The target is an Smr domain-containing protein.

Target sequence: MSRRSLKLDLHPIYNKGDKINEALYGAFDDAEQKKAKELEIICGKGTGQLKKRVLRFLNQKDIRQRYHRVKKDPKNFGRVFVYFKWK

Starting nanobody, numbered sequentially along the chain: QVQLQESGGGLVQAGGSLRLSCAASGTKYIIPSMGWYRQAPGKERELVASITIDGSTNYADSVKGRFTISRDNAKNTVYLQMNSLKPEDTAVYYCAVAHITVGPDDDGYAYWGQGTQVTVSS

Predicted complex (target, then binder):
């Protein structure tokens, strides 16, 4: 059985606040629909503002219940990895 | 749950045109990744055209210059204008959408329509 790794590239929309939240919520819905193991969120290498927004989103109470673990990639600073554990 | 409804298929003579529509419902969010696929009998499903929220498009070589993908973000609807149709375009056409980033050779689309038949006669 193939594992599924999904990707969300936020760089093209990073200036559009509400769209960032919409994209993140939608990506979690997609991950549930496809029972993905991993969601790679690409924030880019700018000032780190987009990454901070993503981490803040991931700390929301309703979102923390929807994933297993988060890993920040120290070698690819513009990426955040979310891991899921399905029943 | 996102639900997709294709429409606009049918029977048309070669050289004719059809416009396919696919409306997405069951989500409050704009859907950034949308595409059209087709599958002829005995063949694998193939990408026809895709469009992203920033307006970037991708087309299969066999349809470039004849087909145009477009979207209406207010209606969460994707369209496929098919001109200069050929018998080889005969297939079931499926729309597919995702909230994540989907590449042209990627099976990452999360939601698929039931399909609409397009038949092009000689």

All structures and binding outcomes here come from computational prediction rather than measurement.

## Mutant 1: T101Y

T101Y, in the binder's CDR3, is predicted to impair binding. The threonine makes a backbone-to-backbone hydrogen bond with target strand residue K7, packs against target D9 and hydrogen-bonds to its backbone. Tyrosine keeps no steady contact, and binder H99 also loses its bond to the backbone of target G26. The ring probably cannot sit where a short polar side chain meets the strand. The starting design remains the incumbent.

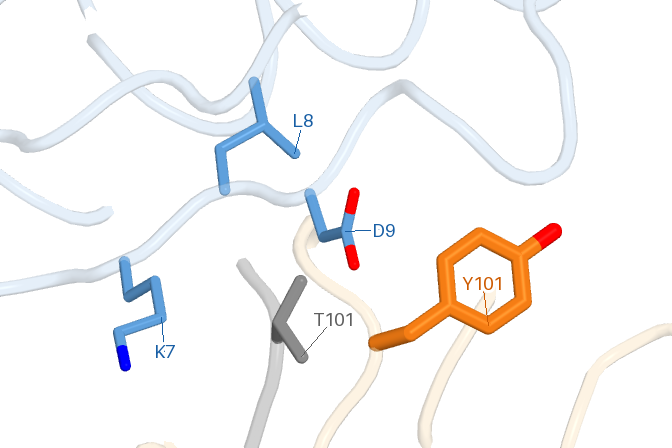
T101Y beside target K7, L8 and D9, with the old side chain in gray, the new one in orange and target residues in blue. Here and below, any dashes link polar atoms that lie close in one sampled model; the discussion ignores those that don't recur across predictions.

## Mutant 2: I100T

The CDR3 mutation I100T is computed to be favorable. Isoleucine lies against target L6, A27 and D30, between strand and helix, and its backbone hydrogen-bonds to D30. Threonine retains all of this and adds a side-chain bond to D30, while binder Y29 gains contact with target G26. A similar branched shape, now with a hydroxyl for the carboxylate, seems to suit this partly polar site. This mutant becomes the incumbent.

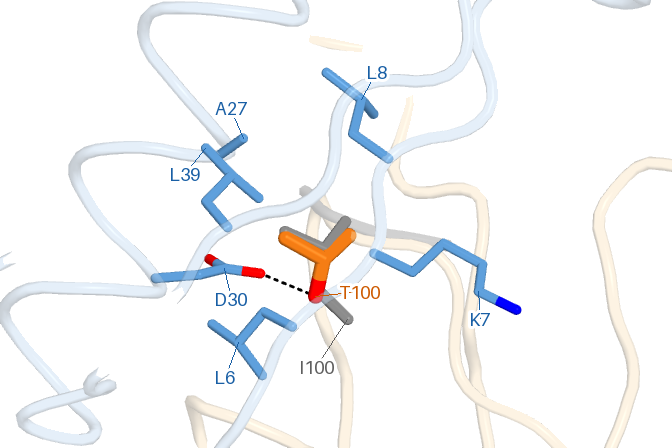
I100T with target L6, K7, L8, A27, D30 and L39.

## Mutant 3: G108L

With G108L, further along CDR3, the design ranks higher. Glycine only grazes target R4, L6 and K34, whereas leucine packs against L6. The gain plausibly comes from covering more of this hydrophobic strand residue, which binder T100 also touches. The incumbent now carries I100T and G108L.

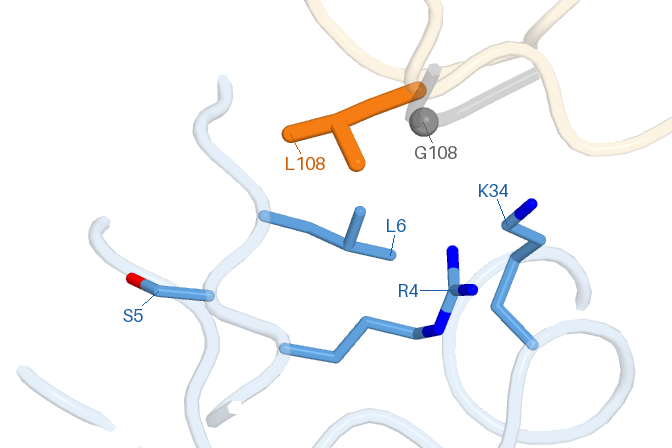
G108L with target R4, S5, L6 and K34.

## Mutant 4: T101I

T101I is computed to be strongly unfavorable. The model cannot place the binder with confidence, so nothing can be said about what replaces the bonds to target K7 and D9. Isoleucine is branched like threonine but larger and without a hydroxyl, suggesting that branching alone is insufficient here. T101 stays.

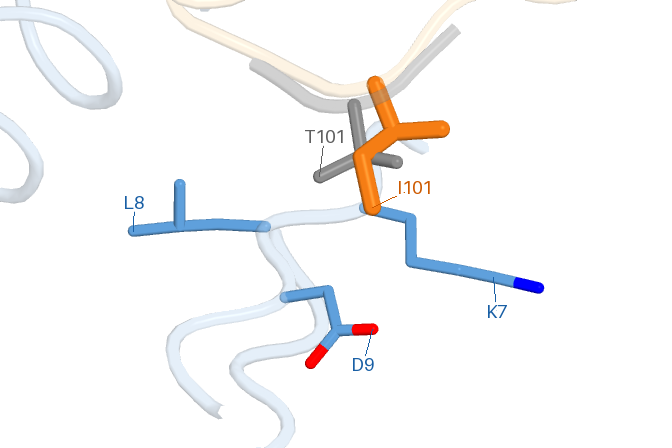
T101I with target K7, L8 and D9.

## Mutant 5: T101G

Removing the side chain with T101G is predicted to impair binding severely, and leaves no reliable pose. Glycine could in principle keep the backbone bond to target K7, but it has no side chain to engage D9 and makes the loop more flexible. Avoiding bulk is apparently not enough, and the incumbent stands.

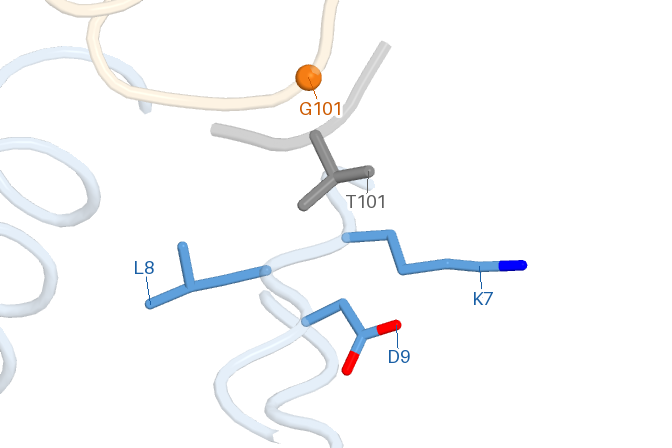
T101G with target K7, L8 and D9.

## Mutant 6: A98R

A98R, at the base of CDR3, ranks far lower. Alanine only brushes target D30, and with arginine the binder's placement becomes uncertain. A positive charge might seem a natural partner for aspartate, but D30 is already engaged by binder H99 and T100, and a long side chain may crowd them. The alanine is retained.

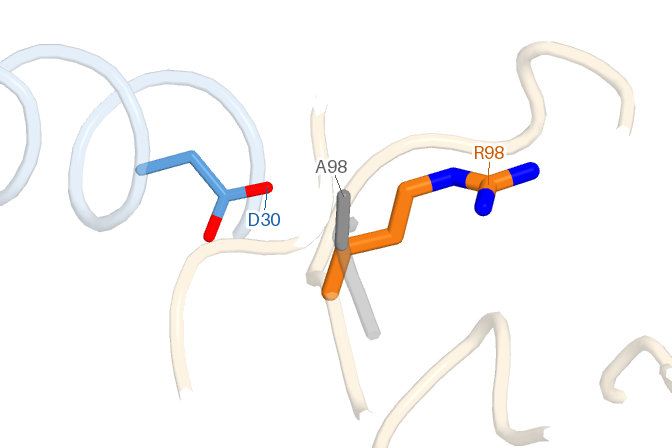
A98R with target D30.

## Mutant 7: A110W

The CDR3 mutation A110W is computed to be highly unfavorable. Alanine nestles against D30, Q33 and K34 on the target helix, while tryptophan makes only a backbone hydrogen bond to K34. Binder H99 loses its bond to target G26, and T100 loses its packing and side-chain bond with D30.

Binder I30 does pick up contacts with target K19 and E22, but these fail to compensate. The large ring probably pushes CDR3 off the helix, and the mutation is dropped.

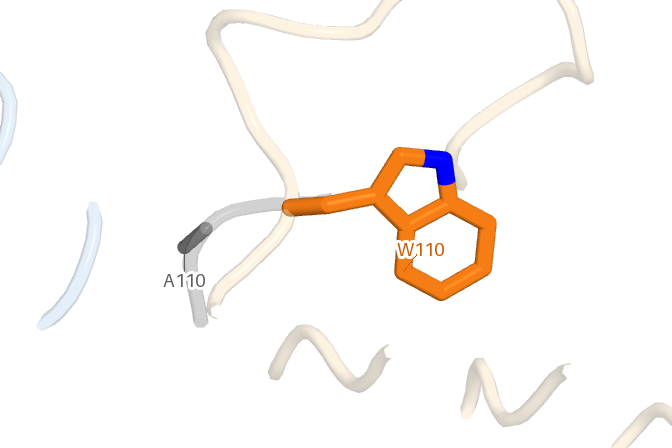
A110W, with the old binder laid onto the new pose and no target residue close enough to be drawn.

## Mutant 8: L108V

Shortening the CDR3 leucine with L108V is predicted to impair binding. Both residues pack against target L6, so the contacts do not explain the difference. Valine's shorter reach, or its branching next to the backbone, may give a poorer fit. The incumbent keeps leucine.

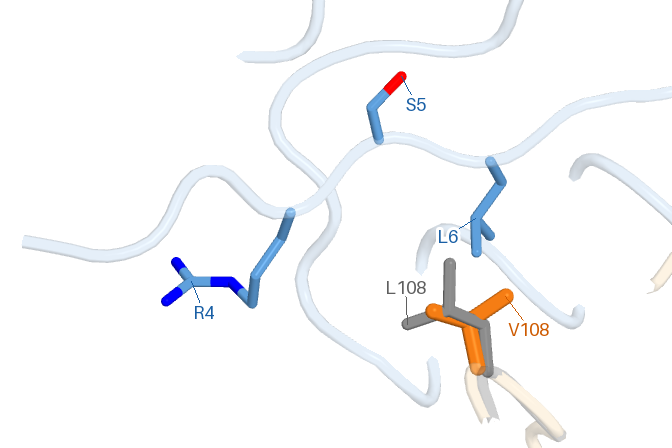
L108V with target R4, S5 and L6.

## Mutant 9: L108P

L108P ranks far below the incumbent. Where leucine rests on target L6, proline yields no trustworthy model of the complex. Its ring restricts the backbone and removes an amide hydrogen, which could distort CDR3. It is not carried forward.

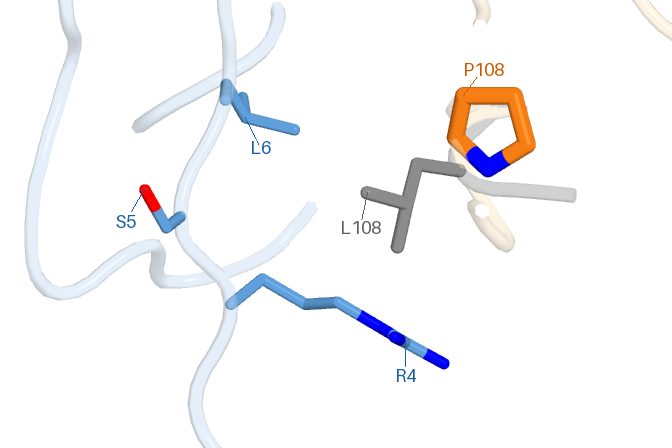
L108P with target R4, S5 and L6.

## Mutant 10: L108F

An aromatic replacement, L108F, is computed to be very unfavorable. Leucine's packing on target L6 gives way to glancing contact with R3, L6 and K34. Hydrophobicity alone evidently does not secure this site, and the particular way a side chain settles against L6 seems to matter. Leucine remains.

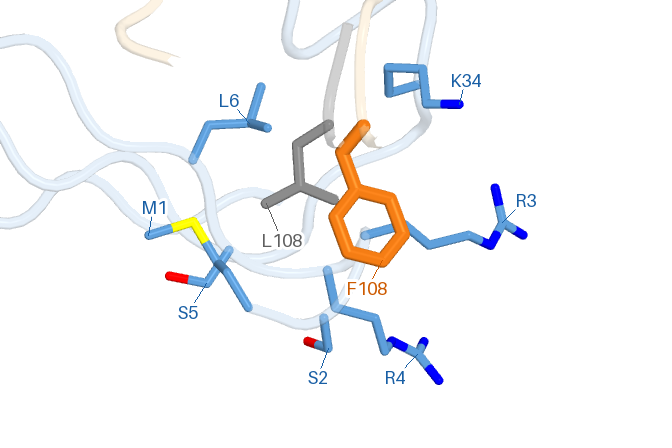
L108F with target M1, S2, R3, R4, S5, L6 and K34.

## Mutant 11: T101E

Predicted binding is greatly impaired by T101E. Threonine's pairing with target K7 and D9 is replaced by a complex too uncertain to interpret. Glutamate would bring a negative charge near D9, and cannot donate a side-chain hydrogen bond as threonine does. Together with the tyrosine, isoleucine and glycine mutants, this points to a need for a compact hydrogen-bond donor. T101 is kept.

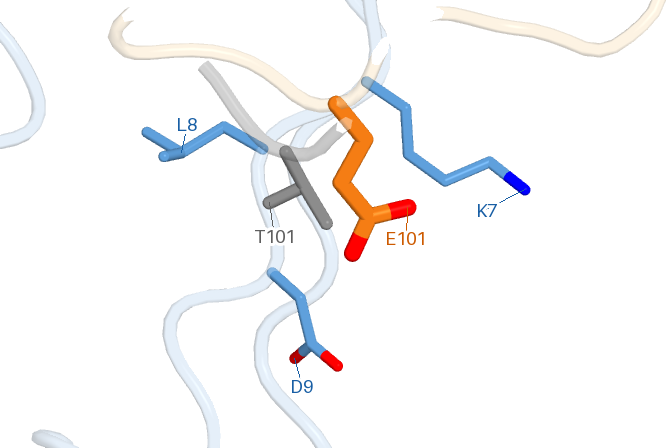
T101E with target K7, L8 and D9.

## Mutant 12: P32L

P32L, in CDR1, is predicted to improve binding greatly. Proline has no consistent contact with the target, and leucine only skims L8 and D9. The larger change is at binder I30, which now packs against target helix residues K19 and E22 and makes a backbone hydrogen bond to E22.

The benefit may be largely indirect, with the loss of proline freeing CDR1 to settle onto the helix. Similar I30 contacts appeared with A110W, but here they cost no CDR3 contacts. P32L joins I100T and G108L in the incumbent.

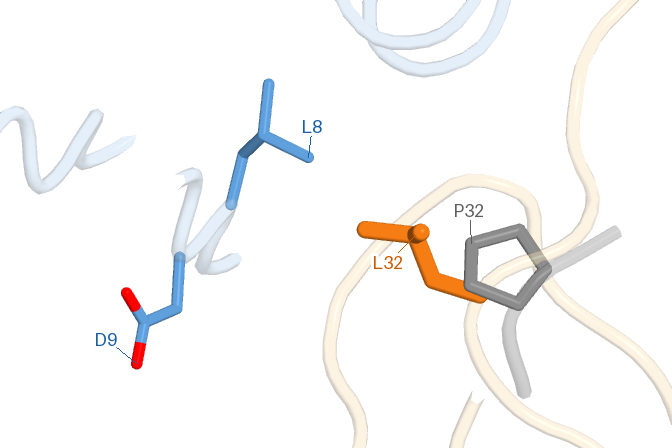
P32L with target L8 and D9.

## Mutant 13: L32Y

L32Y leaves the ranking essentially unchanged. Where leucine makes light contact, tyrosine packs against target L8 and D9 and hydrogen-bonds to the D9 backbone. Binder D54 also comes to rest on target P12, but I30 loses its backbone bond to target E22. Gains and losses may cancel, and the tie fits the idea that replacing proline matters more than direct contact here. The incumbent keeps L32.

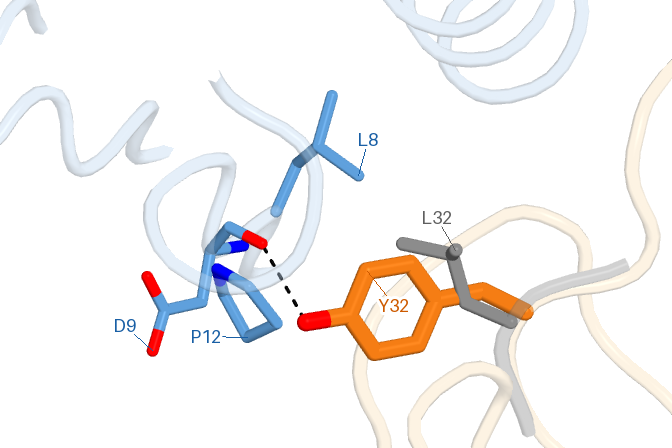
L32Y with target L8, D9 and P12.

## Mutant 14: Y111F

Y111F, at the end of CDR3, is computed to be neutral. Phenylalanine lies against target Q33 just as tyrosine does, so the ring appears to supply the contact while the hydroxyl adds little. With no clear gain, Y111 stays.

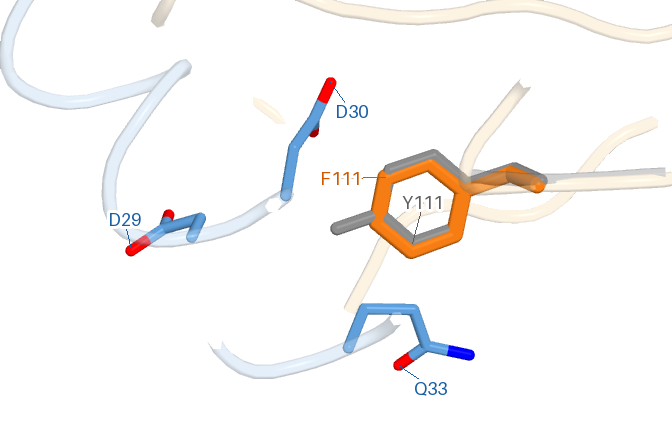
Y111F with target D29, D30 and Q33.

## Mutant 15: H99D

The CDR3 mutation H99D ranks much lower. Histidine packs against target G26 and D30, hydrogen-bonds to the G26 backbone, and bonds to D30 through both its side chain and its backbone. With aspartate the binder adopts a different pose, in which this residue only brushes target H68 and R69. Losing the ring and placing a carboxylate beside D30 probably makes the original site untenable. H99 is retained.

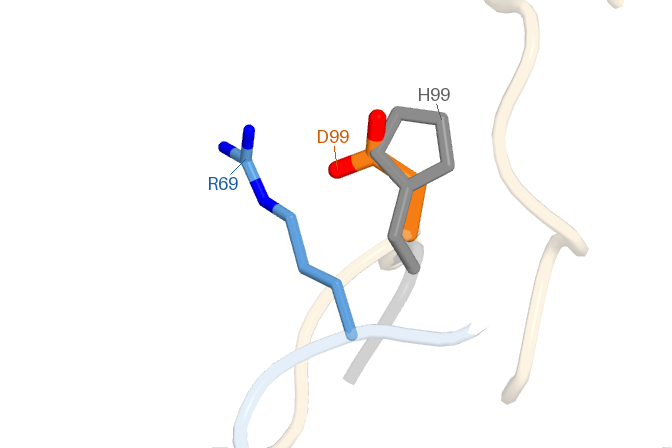
H99D with target R69, the old binder laid onto the new pose.

## Mutant 16: A110S

A110S has no appreciable effect on predicted binding. Serine keeps alanine's packing on target D30 and K34 and adds a hydrogen bond to D30, but no longer packs on Q33. Binder Y109 gains a backbone bond to target K34. A small side chain seems to fit whether polar or not, although the added bonds bring no net advantage. The incumbent is unchanged.

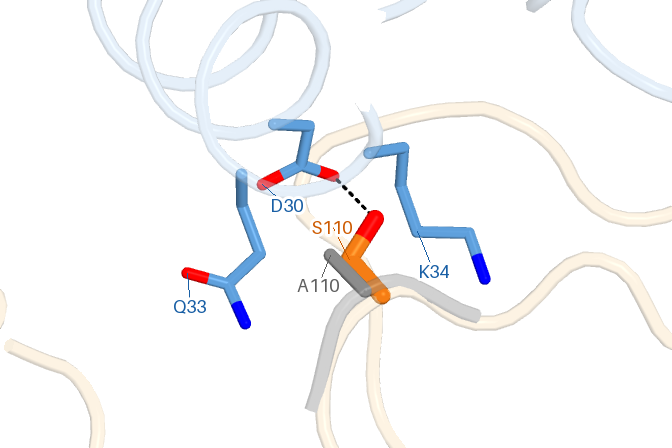
A110S with target D30, Q33 and K34.

## Mutant 17: D54S

In CDR2, D54S ranks level with the incumbent. Aspartate makes only marginal contact with target P12, and serine has no lasting contact at all. This position appears to lie at the rim of the interface, where losing the charge matters little. D54 remains.

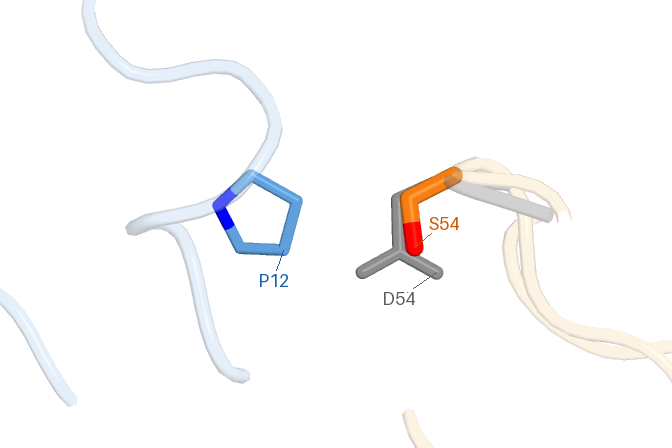
D54S with target P12.

## Mutant 18: Y109A

Y109A, in CDR3, is computed to be unfavorable. Tyrosine hardly reaches target K34, and the alanine mutant actually forms a backbone hydrogen bond to it. However, binder L108 loses its packing on target L6, and A110 loses its packing on target Q33. The tyrosine may help shape the loop so that its neighbors meet the target. It stays in the incumbent.

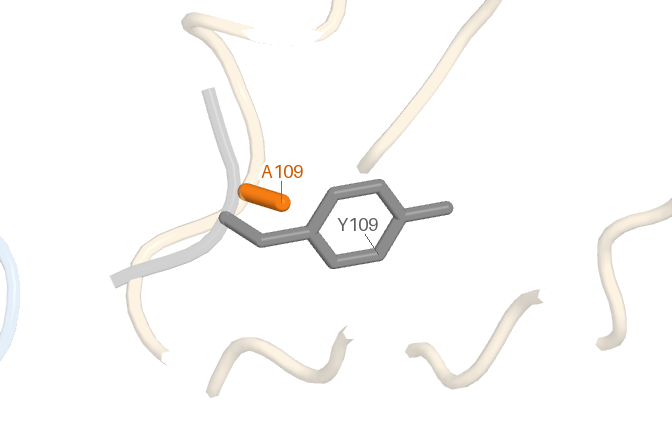
Y109A, with no target residue close enough to be drawn.

## Mutant 19: L108W

L108W is predicted to bind about as well as the incumbent. Leucine at this stage packs against target R3 and L6. Tryptophan spreads across R4, S5, L6, K34 and A36, and binder Y109 gains a backbone bond to K34, yet the wider contact brings no clear benefit.

Size alone therefore cannot explain the phenylalanine result. Tryptophan holds its packing on L6 where phenylalanine does not, although it is tested with P32L present, so the comparison is imperfect. L108 is kept.

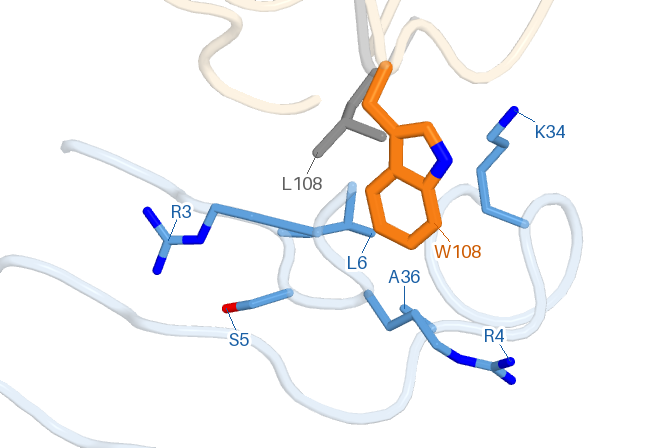
L108W with target R3, R4, S5, L6, K34 and A36.

## Final design

The best design carries P32L, I100T and G108L. It ranks far higher than the starting nanobody, and its interface is predicted with confidence.

Final sequence: QVQLQESGGGLVQAGGSLRLSCAASGTKYIILSMGWYRQAPGKERELVASITIDGSTNYADSVKGRFTISRDNAKNTVYLQMNSLKPEDTAVYYCAVAHTTVGPDDDLYAYWGQGTQVTVSS

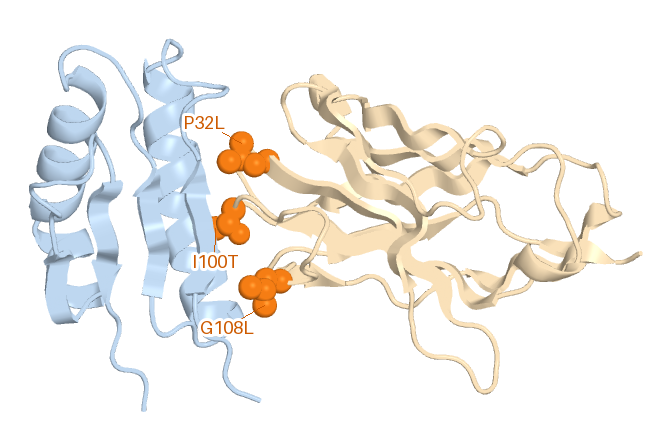
The final complex, with the target in pale blue, the binder in pale orange and the side chains that differ from the start as orange spheres.

## What this target wants

The predictions favor a CDR3 that bridges the target's strand at L6 to D9 and its helix around D30, with binder positions 99 to 101 carrying the core. Histidine at 99 engages target G26 and D30. Threonine at 100 packs against L6 and A27 while offering D30 a hydroxyl. Threonine at 101 pairs with the strand at K7 and D9, and every replacement tried there ranks lower.

Around this core, binder position 108 favors a hydrophobic side chain that seats well on target L6, with leucine and tryptophan comparable. Position 110 favors a small residue, alanine or serine, against target D30 and K34, and either tyrosine or phenylalanine at 111 can cover Q33. Tyrosine at 109 is worth keeping, apparently to support its neighbors. In CDR1, leucine or tyrosine at 32 is preferred to proline, probably because it lets I30 join Y29 along the target helix from K19 to G26.

The predictions disfavor acidic residues at binder 99 and 101, near the target's aspartates, as well as arginine at 98, tryptophan at 110, and glycine, valine, proline or phenylalanine at 108. Additional contacts do not guarantee better computed binding, and the mutations that help all leave the CDR3 hold on target K7, D9 and D30 intact.